# Mutating a minibinder against ribonuclease VapC9

Target, ribonuclease VapC9: MTYAILDTNFILSCIRKKIDFFNDIKMMGLKIIIPIQVLDEVRRLSMTAKGKFKDEARLALSLMEKNEFKRVDLYMKNVDNGIVKIAEDNRSYIVATLDREIKNKIKNRKLVIRGEKELEIV

Starting binder: SEEAVMFFIKYARDLLNEIEDTPPSEDISSLIDEAEDVVGELEDALAEAEAEGYSAETIRQLEDNIRKLRAAIRYYRSPAYQFRRLLAILNQ

Structure prediction before any mutation:
Amino acid sequence: MTYAILDTNFILSCIRKKIDFFNDIKMMGLKIIIPIQVLDEVRRLSMTAKGKFKDEARLALSLMEKNEFKRVDLYMKNVDNGIVKIAEDNRSYIVATLDREIKNKIKNRKLVIRGEKELEIV
Amino acid sequence: SEEAVMFFIKYARDLLNEIEDTPPSEDISSLIDEAEDVVGELEDALAEAEAEGYSAETIRQLEDNIRKLRAAIRYYRSPAYQFRRLLAILNQ
Repeated sequence: MTYAILDTNFILSCIRKKIDFFNDIKMMGLKIIIPIQVLDEVRRLSMTAKGKFKDEARLALSLMEKNEFKRVDLYMKNVDNGIVKIAEDNRSYIVATLDREIKNKIKNRKLVIRGEKELEIV
Repeated sequence: SEEAVMFFIKYARDLLNEIEDTPPSEDISSLIDEAEDVVGELEDALAEAEAEGYSAETIRQLEDNIRKLRAAIRYYRSPAYQFRRLLAILNQ
């Protein structure tokens, strides 16, 4: 079974674009991993952001409550470095992120948003 | 909060990078639409930063990213870019 591991910026971009990433990733035959540290970032944004940013973070949390995913602990304070490390240790994981530095540091396949509202493995 | 605003400044930079890294042969319209949304949200964050007295550095970064995203939206919707895109598609 192949997993997609999701970064905070990928989740928020999907929310903004109204992409049902839980369903779309499932239809691609992938299971979802969301690091505990990514969940913590979304929770902090839901409490400390204002305006539309806050609304998007709250919607993301609501969707996570209604959908199934695997949680992992990165065991690192720096989320970006943690995602790089877990990706290096698990070459079959597909990594969903907007972060250029993360994408450049790993050899894993990436899950990206292409076209109007489509997810694609590259 | 100022910490949340700084997260979205980084988000905006990551979005701009992704726009710049997308080959002309690929459809960029969804990223440009997102850039418009993010500009609006950063403008609201700038108003927050001014009202709440966030650091001058935070305000400068907000202004800089708003300016850069607006410039990207103008360019990637321009006839010059659309012509580049057509040529890239034809030369695949």

All structures and binding effects here are computed, and only experiments could confirm them.

## The two binder helices facing target Arg16 and Phe53

Predicted affinity for the target after Y11N and E41S: greatly reduced. In the starting design, Tyr11 on binder helix 1 lies against target Asn9, Ser13, Arg16 and Leu98, hydrogen bonding to Arg16 and the Ser13 backbone. Glu41 on binder helix 2 forms a salt bridge with the same arginine and touches target Lys52 and Phe53. The mutant cannot be placed reliably on the target. Shorter side chains may fall short of these partners, but the two effects cannot be separated. The starting design stays.

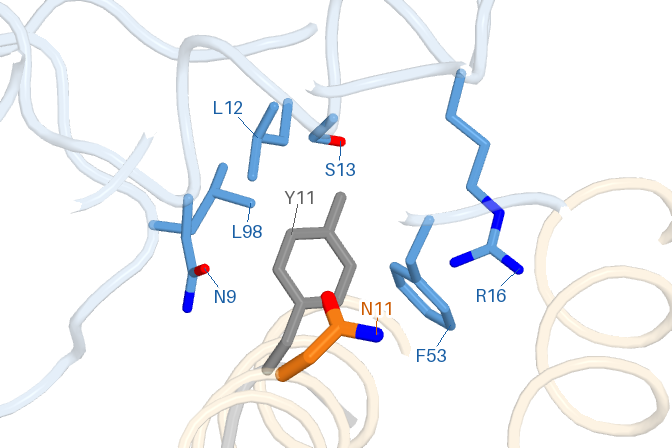
Y11N near target Asn9, Ser13, Arg16 and Leu98, with the old side chain in gray, the new one in orange and target residues in blue. Here and below, any dashes link polar atoms that lie close in one sampled model; only those that persist from model to model count as bonds in the text.

Change: E41W. Predicted effect on the binder's hold on the target: much looser. An indole ring could in principle stack on target Phe53 and would end the repulsion from nearby target Glu56, yet no dependable bound structure emerges. Tryptophan cannot form the salt bridge to target Arg16, and its bulk may be a further burden. The binder keeps Glu41.

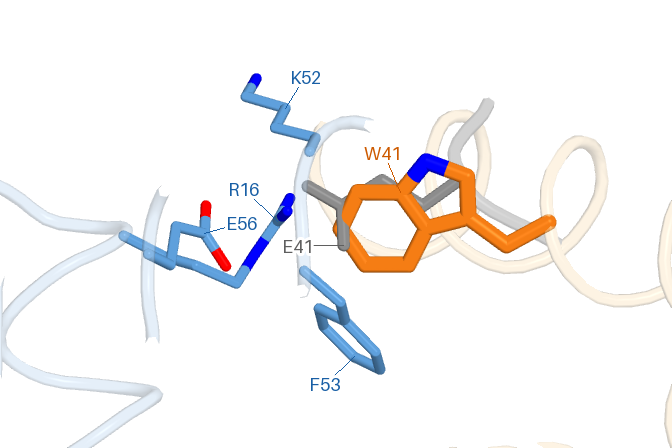
E41W beside target Arg16, Lys52, Phe53 and Glu56.

## The start of helix 1 and target Leu45 to Ala49

A4M with K10Y is predicted to be far worse. Binder Ala4 sits against target Thr48 and Ala49, while binder Lys10 forms salt bridges with target Asp80 and Asp99. The mutant has no trustworthy placement, so its contacts are unknown. Crowding at position 4, loss of the positive charge at position 10, or both could be responsible. Neither mutation is kept.

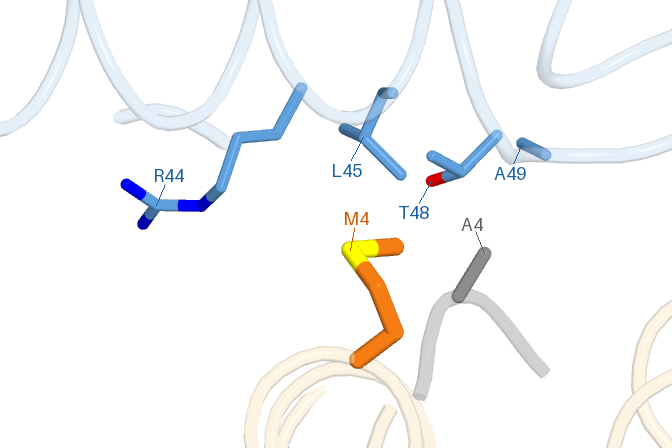
A4M beside target Arg44, Leu45, Thr48 and Ala49.

In the model, A4L renders the binder about as sticky toward the target as before. Leucine keeps the contact with target Ala49 but not Thr48, and binder Ser1 loses its backbone hydrogen bond to Thr48. Among other shifts, binder Tyr11 reaches target Phe53 and binder Glu18 pairs with target Lys17. Gains and losses may roughly cancel, and Ala4 stays.

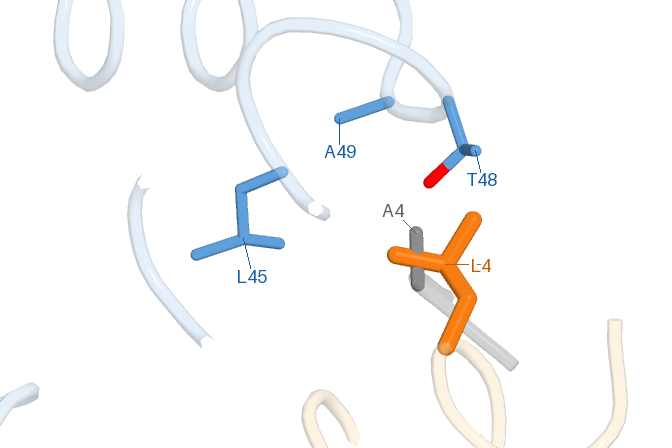
A4L beside target Leu45, Thr48 and Ala49.

Introducing F8L into the binder raises its predicted affinity for the target. Binder Phe8 rests on target Leu12, Leu45 and Phe53, whereas leucine only grazes Phe53. Its neighbours adjust: binder Tyr11 gains contact with target Phe53 but loses its hydrogen bond to Arg16, binder Phe7 leaves target Thr8 and Leu12, and binder Glu3 meets target Arg44. These contacts do not obviously explain the gain, though a smaller side chain may let the helix settle more comfortably. The mutant becomes the best design so far.

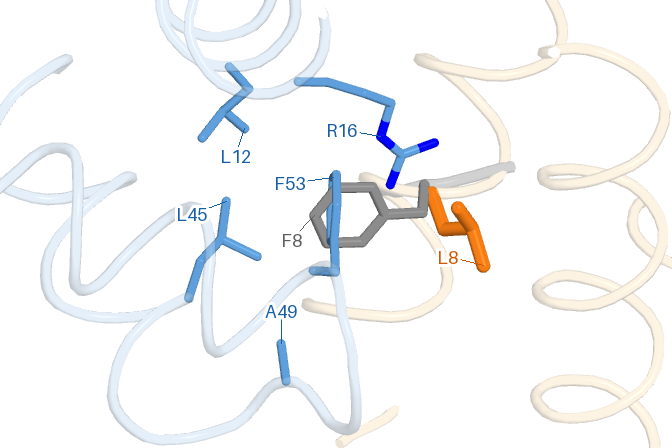
F8L among target Leu12, Leu45, Ala49 and Phe53.

Predicted binding improves again with F7M. In the Leu8 design, binder Phe7 touches the target's Glu41, Leu45 and Phe53, and methionine retains the first two. Binder Leu8 now rests properly on target Phe53, and the binder's Glu41 gains contact with target Lys52. A flexible hydrophobic chain probably fits this patch more easily than a rigid ring. F7M joins F8L in the best design so far.

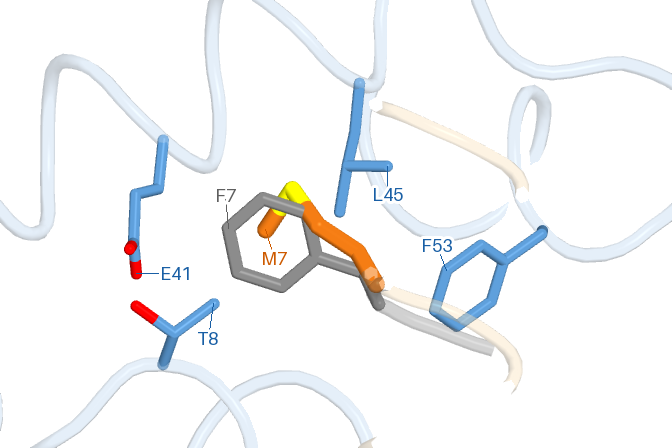
F7M beside target Thr8, Glu41, Leu45 and Phe53.

## Charges around target Asp99, Arg16 and Lys52

Computed affinity for the target after D14R: reduced. Asp14, midway along binder helix 1, hydrogen bonds to target Asn9 and touches Leu98, but lies near the like charge of target Asp99. Reversing the charge yields no new salt bridge. Arginine keeps only the Leu98 contact, and binder Lys10 loses its pairing with Asp99. The two lost polar interactions seem to outweigh any relief from repulsion, so Asp14 stays.

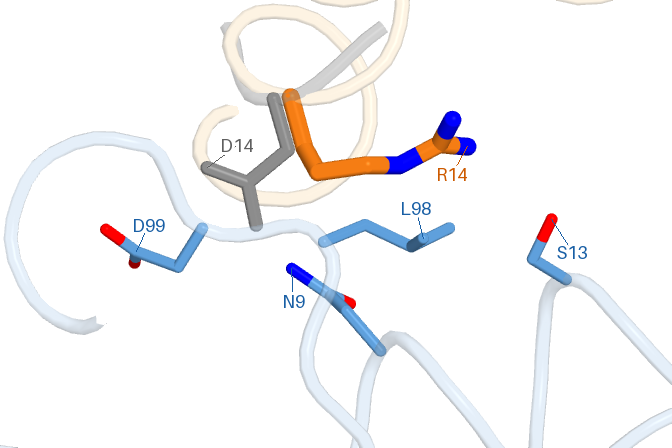
D14R beside target Asn9, Ser13, Leu98 and Asp99.

Changing helix 2 by D37Y and V38K leaves the binder's modelled hold much looser. Binder Asp37 has a salt bridge to target Lys52, which tyrosine merely leans against. Binder Val38 brushes target Arg16, while lysine finds no lasting partner. The salt bridges from binder Glu34 to target Lys17 and from binder Glu41 to target Arg16 also disappear. Making this face more positive probably suits the basic patch opposite poorly, although neither mutation can be blamed alone. Both are dropped.

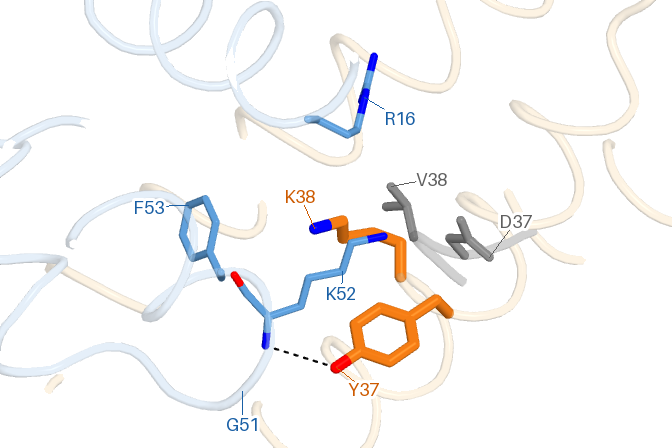
D37Y and V38K opposite target Arg16, Gly51, Lys52 and Phe53.

For E41A, the computed call is far worse. Alanine gives up the salt bridge to target Arg16 and the contact with target Lys52, and binder Tyr11 comes away from target Phe53. Since both a small and a large replacement fare badly at binder position 41, the missing carboxylate is the likeliest common cause. The glutamate is retained.

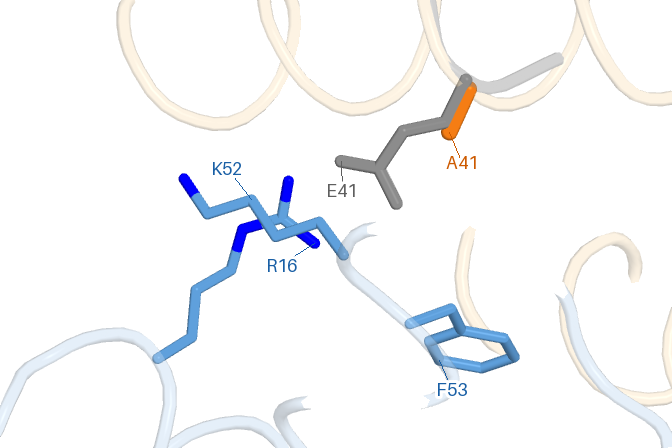
E41A opposite target Arg16, Lys52 and Phe53.

## Along helix 1, from target Ala49 to Arg100

Together, A4W and Y11L are expected to render the binder much less sticky toward the target. In the best design so far, Ala4 touches target Ala49, and Tyr11 spans target Asn9, Leu12, Ser13 and Phe53. The mutant gives no reliable complex to inspect. Tryptophan may be too large for the first site, or leucine may fail to cover the mixed polar and nonpolar surface at the second. Neither is carried forward.

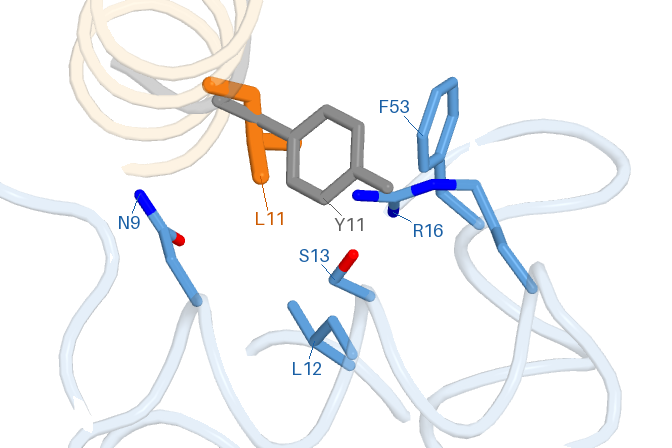
Y11L among target Asn9, Leu12, Ser13, Arg16 and Phe53.

Introducing K10N and D21Q sharply lowers the binder's predicted affinity. Binder Lys10 pairs with target Asp99, and binder Asp21 with target Arg100. Their neutral replacements only skim target Asn9 and Arg100, respectively, and binder Glu20 loses its own salt bridge to Arg100. This suggests that complementary charges along this target loop matter, without showing which matters more. Both charged residues stay.

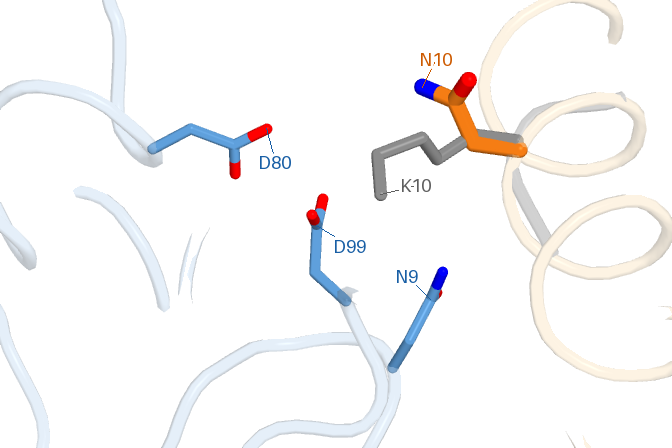
K10N near target Asn9, Asp80 and Asp99.

Modelled binding with L8Q holds at about the same level. Glutamine lies against target Phe53 as leucine does, while the binder's Glu41 loses contact with target Lys52. Binder position 8 apparently tolerates a polar tip, so moderate size may count for more than hydrophobicity. With no clear gain, Leu8 remains.

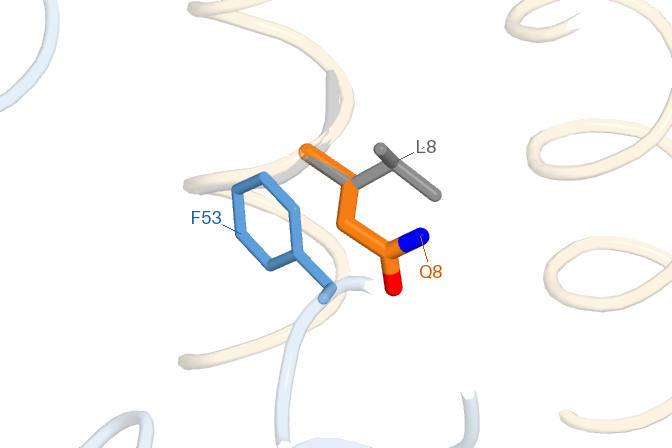
L8Q beside target Phe53.

Predicted affinity for the target after N17Y and N65R: improved. Binder Asn17 touches and hydrogen bonds to target Arg100. Tyrosine keeps the contact without the bond, and aromatic rings generally make good partners for arginine's flat, charged group. New salt bridges link binder Arg13 to target Asp99 and binder Glu18 to target Lys17. Position 65, on binder helix 3, has no persistent target contact before or after, so Tyr17 is the more plausible contributor, but no mutant isolates it. Both mutations enter the best design so far.

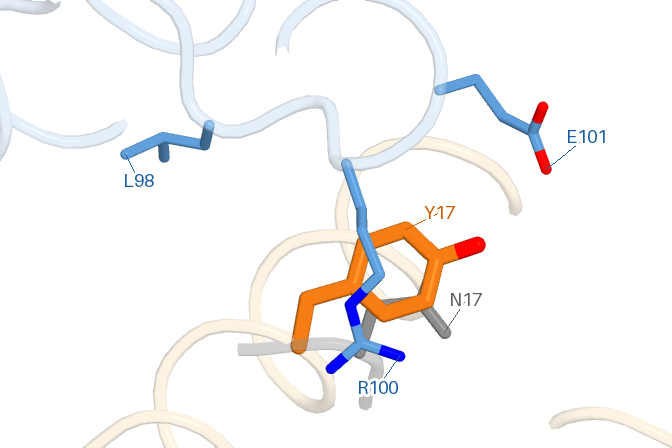
N17Y beside target Leu98, Arg100 and Glu101.

## The binder's N-terminus and polar contacts across the interface

Change: S1H with V38D. Expected effect on the binder's hold: much looser. Binder Ser1 makes two hydrogen bonds with target Thr48, one of them backbone to backbone. Histidine stays in contact but makes neither. Binder Asp38 gains a salt bridge to target Arg16, as does binder Glu48 to target Lys50, so extra charge pairs do not guarantee a better design. The lost hydrogen bonds may be the cost, though Asp38 could also contribute. The pair is discarded.

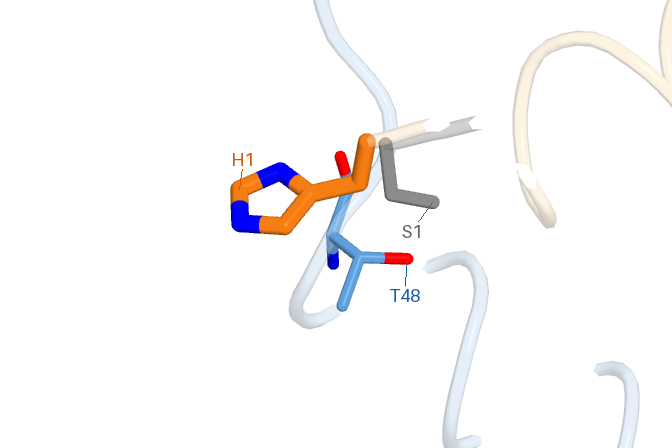
S1H beside target Thr48.

For D14T with D27F, the predicted call is worse. Threonine preserves the hydrogen bond to target Asn9 and the contact with Leu98, but no longer touches Asp99. In a binder loop, Asp27 lies near the like charge of target Glu116. Phenylalanine there finds no stable partner, although binder Ile28 now meets target Gly115 and Glu116. Two apparent repulsions are gone, so the contacts do not readily explain the decline. Both aspartates stay.

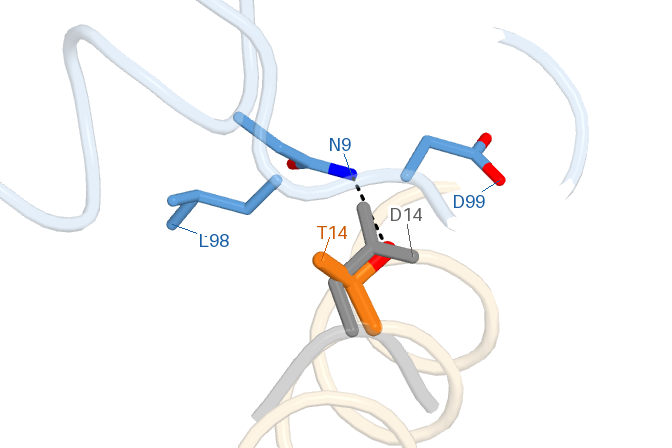
D14T beside target Asn9, Leu98 and Asp99.

E18Q leaves the binder's computed stickiness about the same. The salt bridge from binder Glu18 to target Lys17 becomes a hydrogen bond from glutamine. A polar partner seems sufficient at this helix 1 position, charged or not. Glu18 is kept.

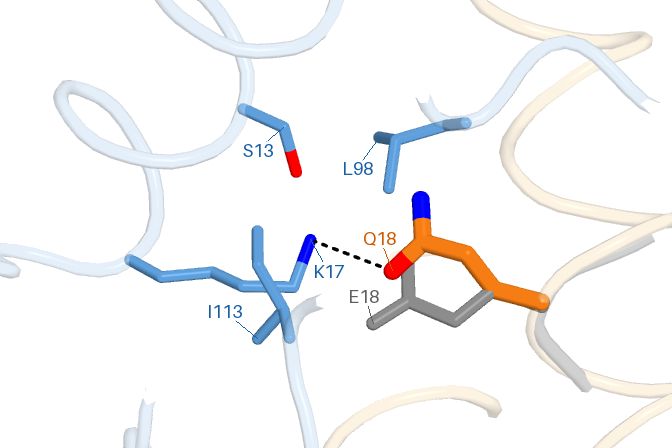
E18Q near target Ser13, Lys17, Leu98 and Ile113.

Introducing A4M alone greatly lowers the binder's predicted affinity. Methionine reaches target Leu45 as well as Ala49, but binder Ser1 loses all contact with target Thr48, including both hydrogen bonds. The long side chain may lever the N-terminus away. Leucine, in the starting design, costs Ser1 its backbone bond without a clear penalty, so neither added bulk nor that one bond is a sufficient explanation. Ala4 stays.

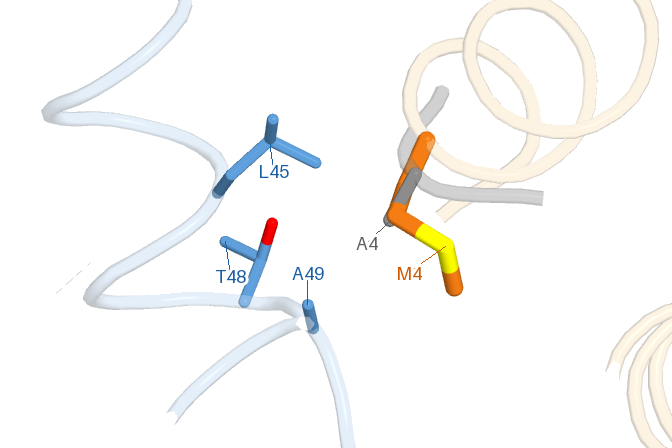
A4M beside target Leu45, Thr48 and Ala49.

## The whole interface

The best design overall carries F7M, F8L, N17Y and N65R. It is predicted to bind far better than the starting design, and its interface is modelled with confidence.

Final binder: SEEAVMMLIKYARDLLYEIEDTPPSEDISSLIDEAEDVVGELEDALAEAEAEGYSAETIRQLEDRIRKLRAAIRYYRSPAYQFRRLLAILNQ

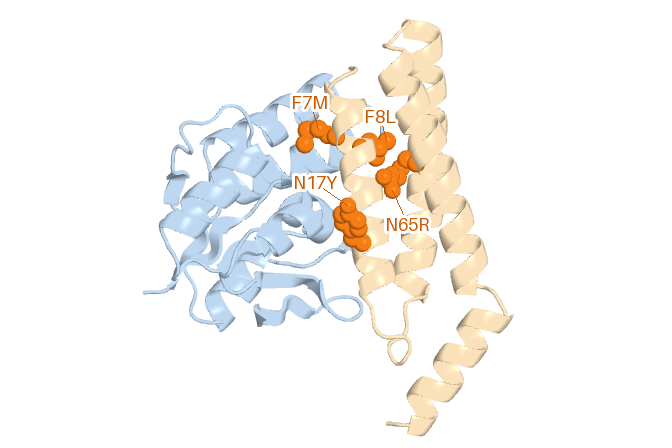
The final complex, with the target in pale blue, the binder in pale orange and side chains that differ from the start as orange spheres.

The predictions favor a binder whose first helix begins with modest side chains. Ser1 hydrogen bonds to target Thr48, Ala4 fits against target Ala49, and flexible Met7 lies on target Leu45. Leucine or glutamine serves at position 8, opposite target Phe53. Aromatic rings appear better placed farther along, with Tyr11 over target Leu12 and its neighbours and Tyr17 against target Arg100, though the evidence for both comes from double mutants.

Around these contacts, the predictions favor matched polar groups. The clearest cases are binder Glu41 opposite target Arg16, and aspartate over arginine at position 14, opposite target Asn9. Double mutants also support keeping binder Lys10 by target Asp80 and Asp99, binder Asp21 by target Arg100, and an acidic helix 2 facing target Lys17 and Lys52. The predictions disfavor methionine at binder position 4, phenylalanine at 7 and 8, loss of the carboxylate at 41, and a more positive helix 2 face.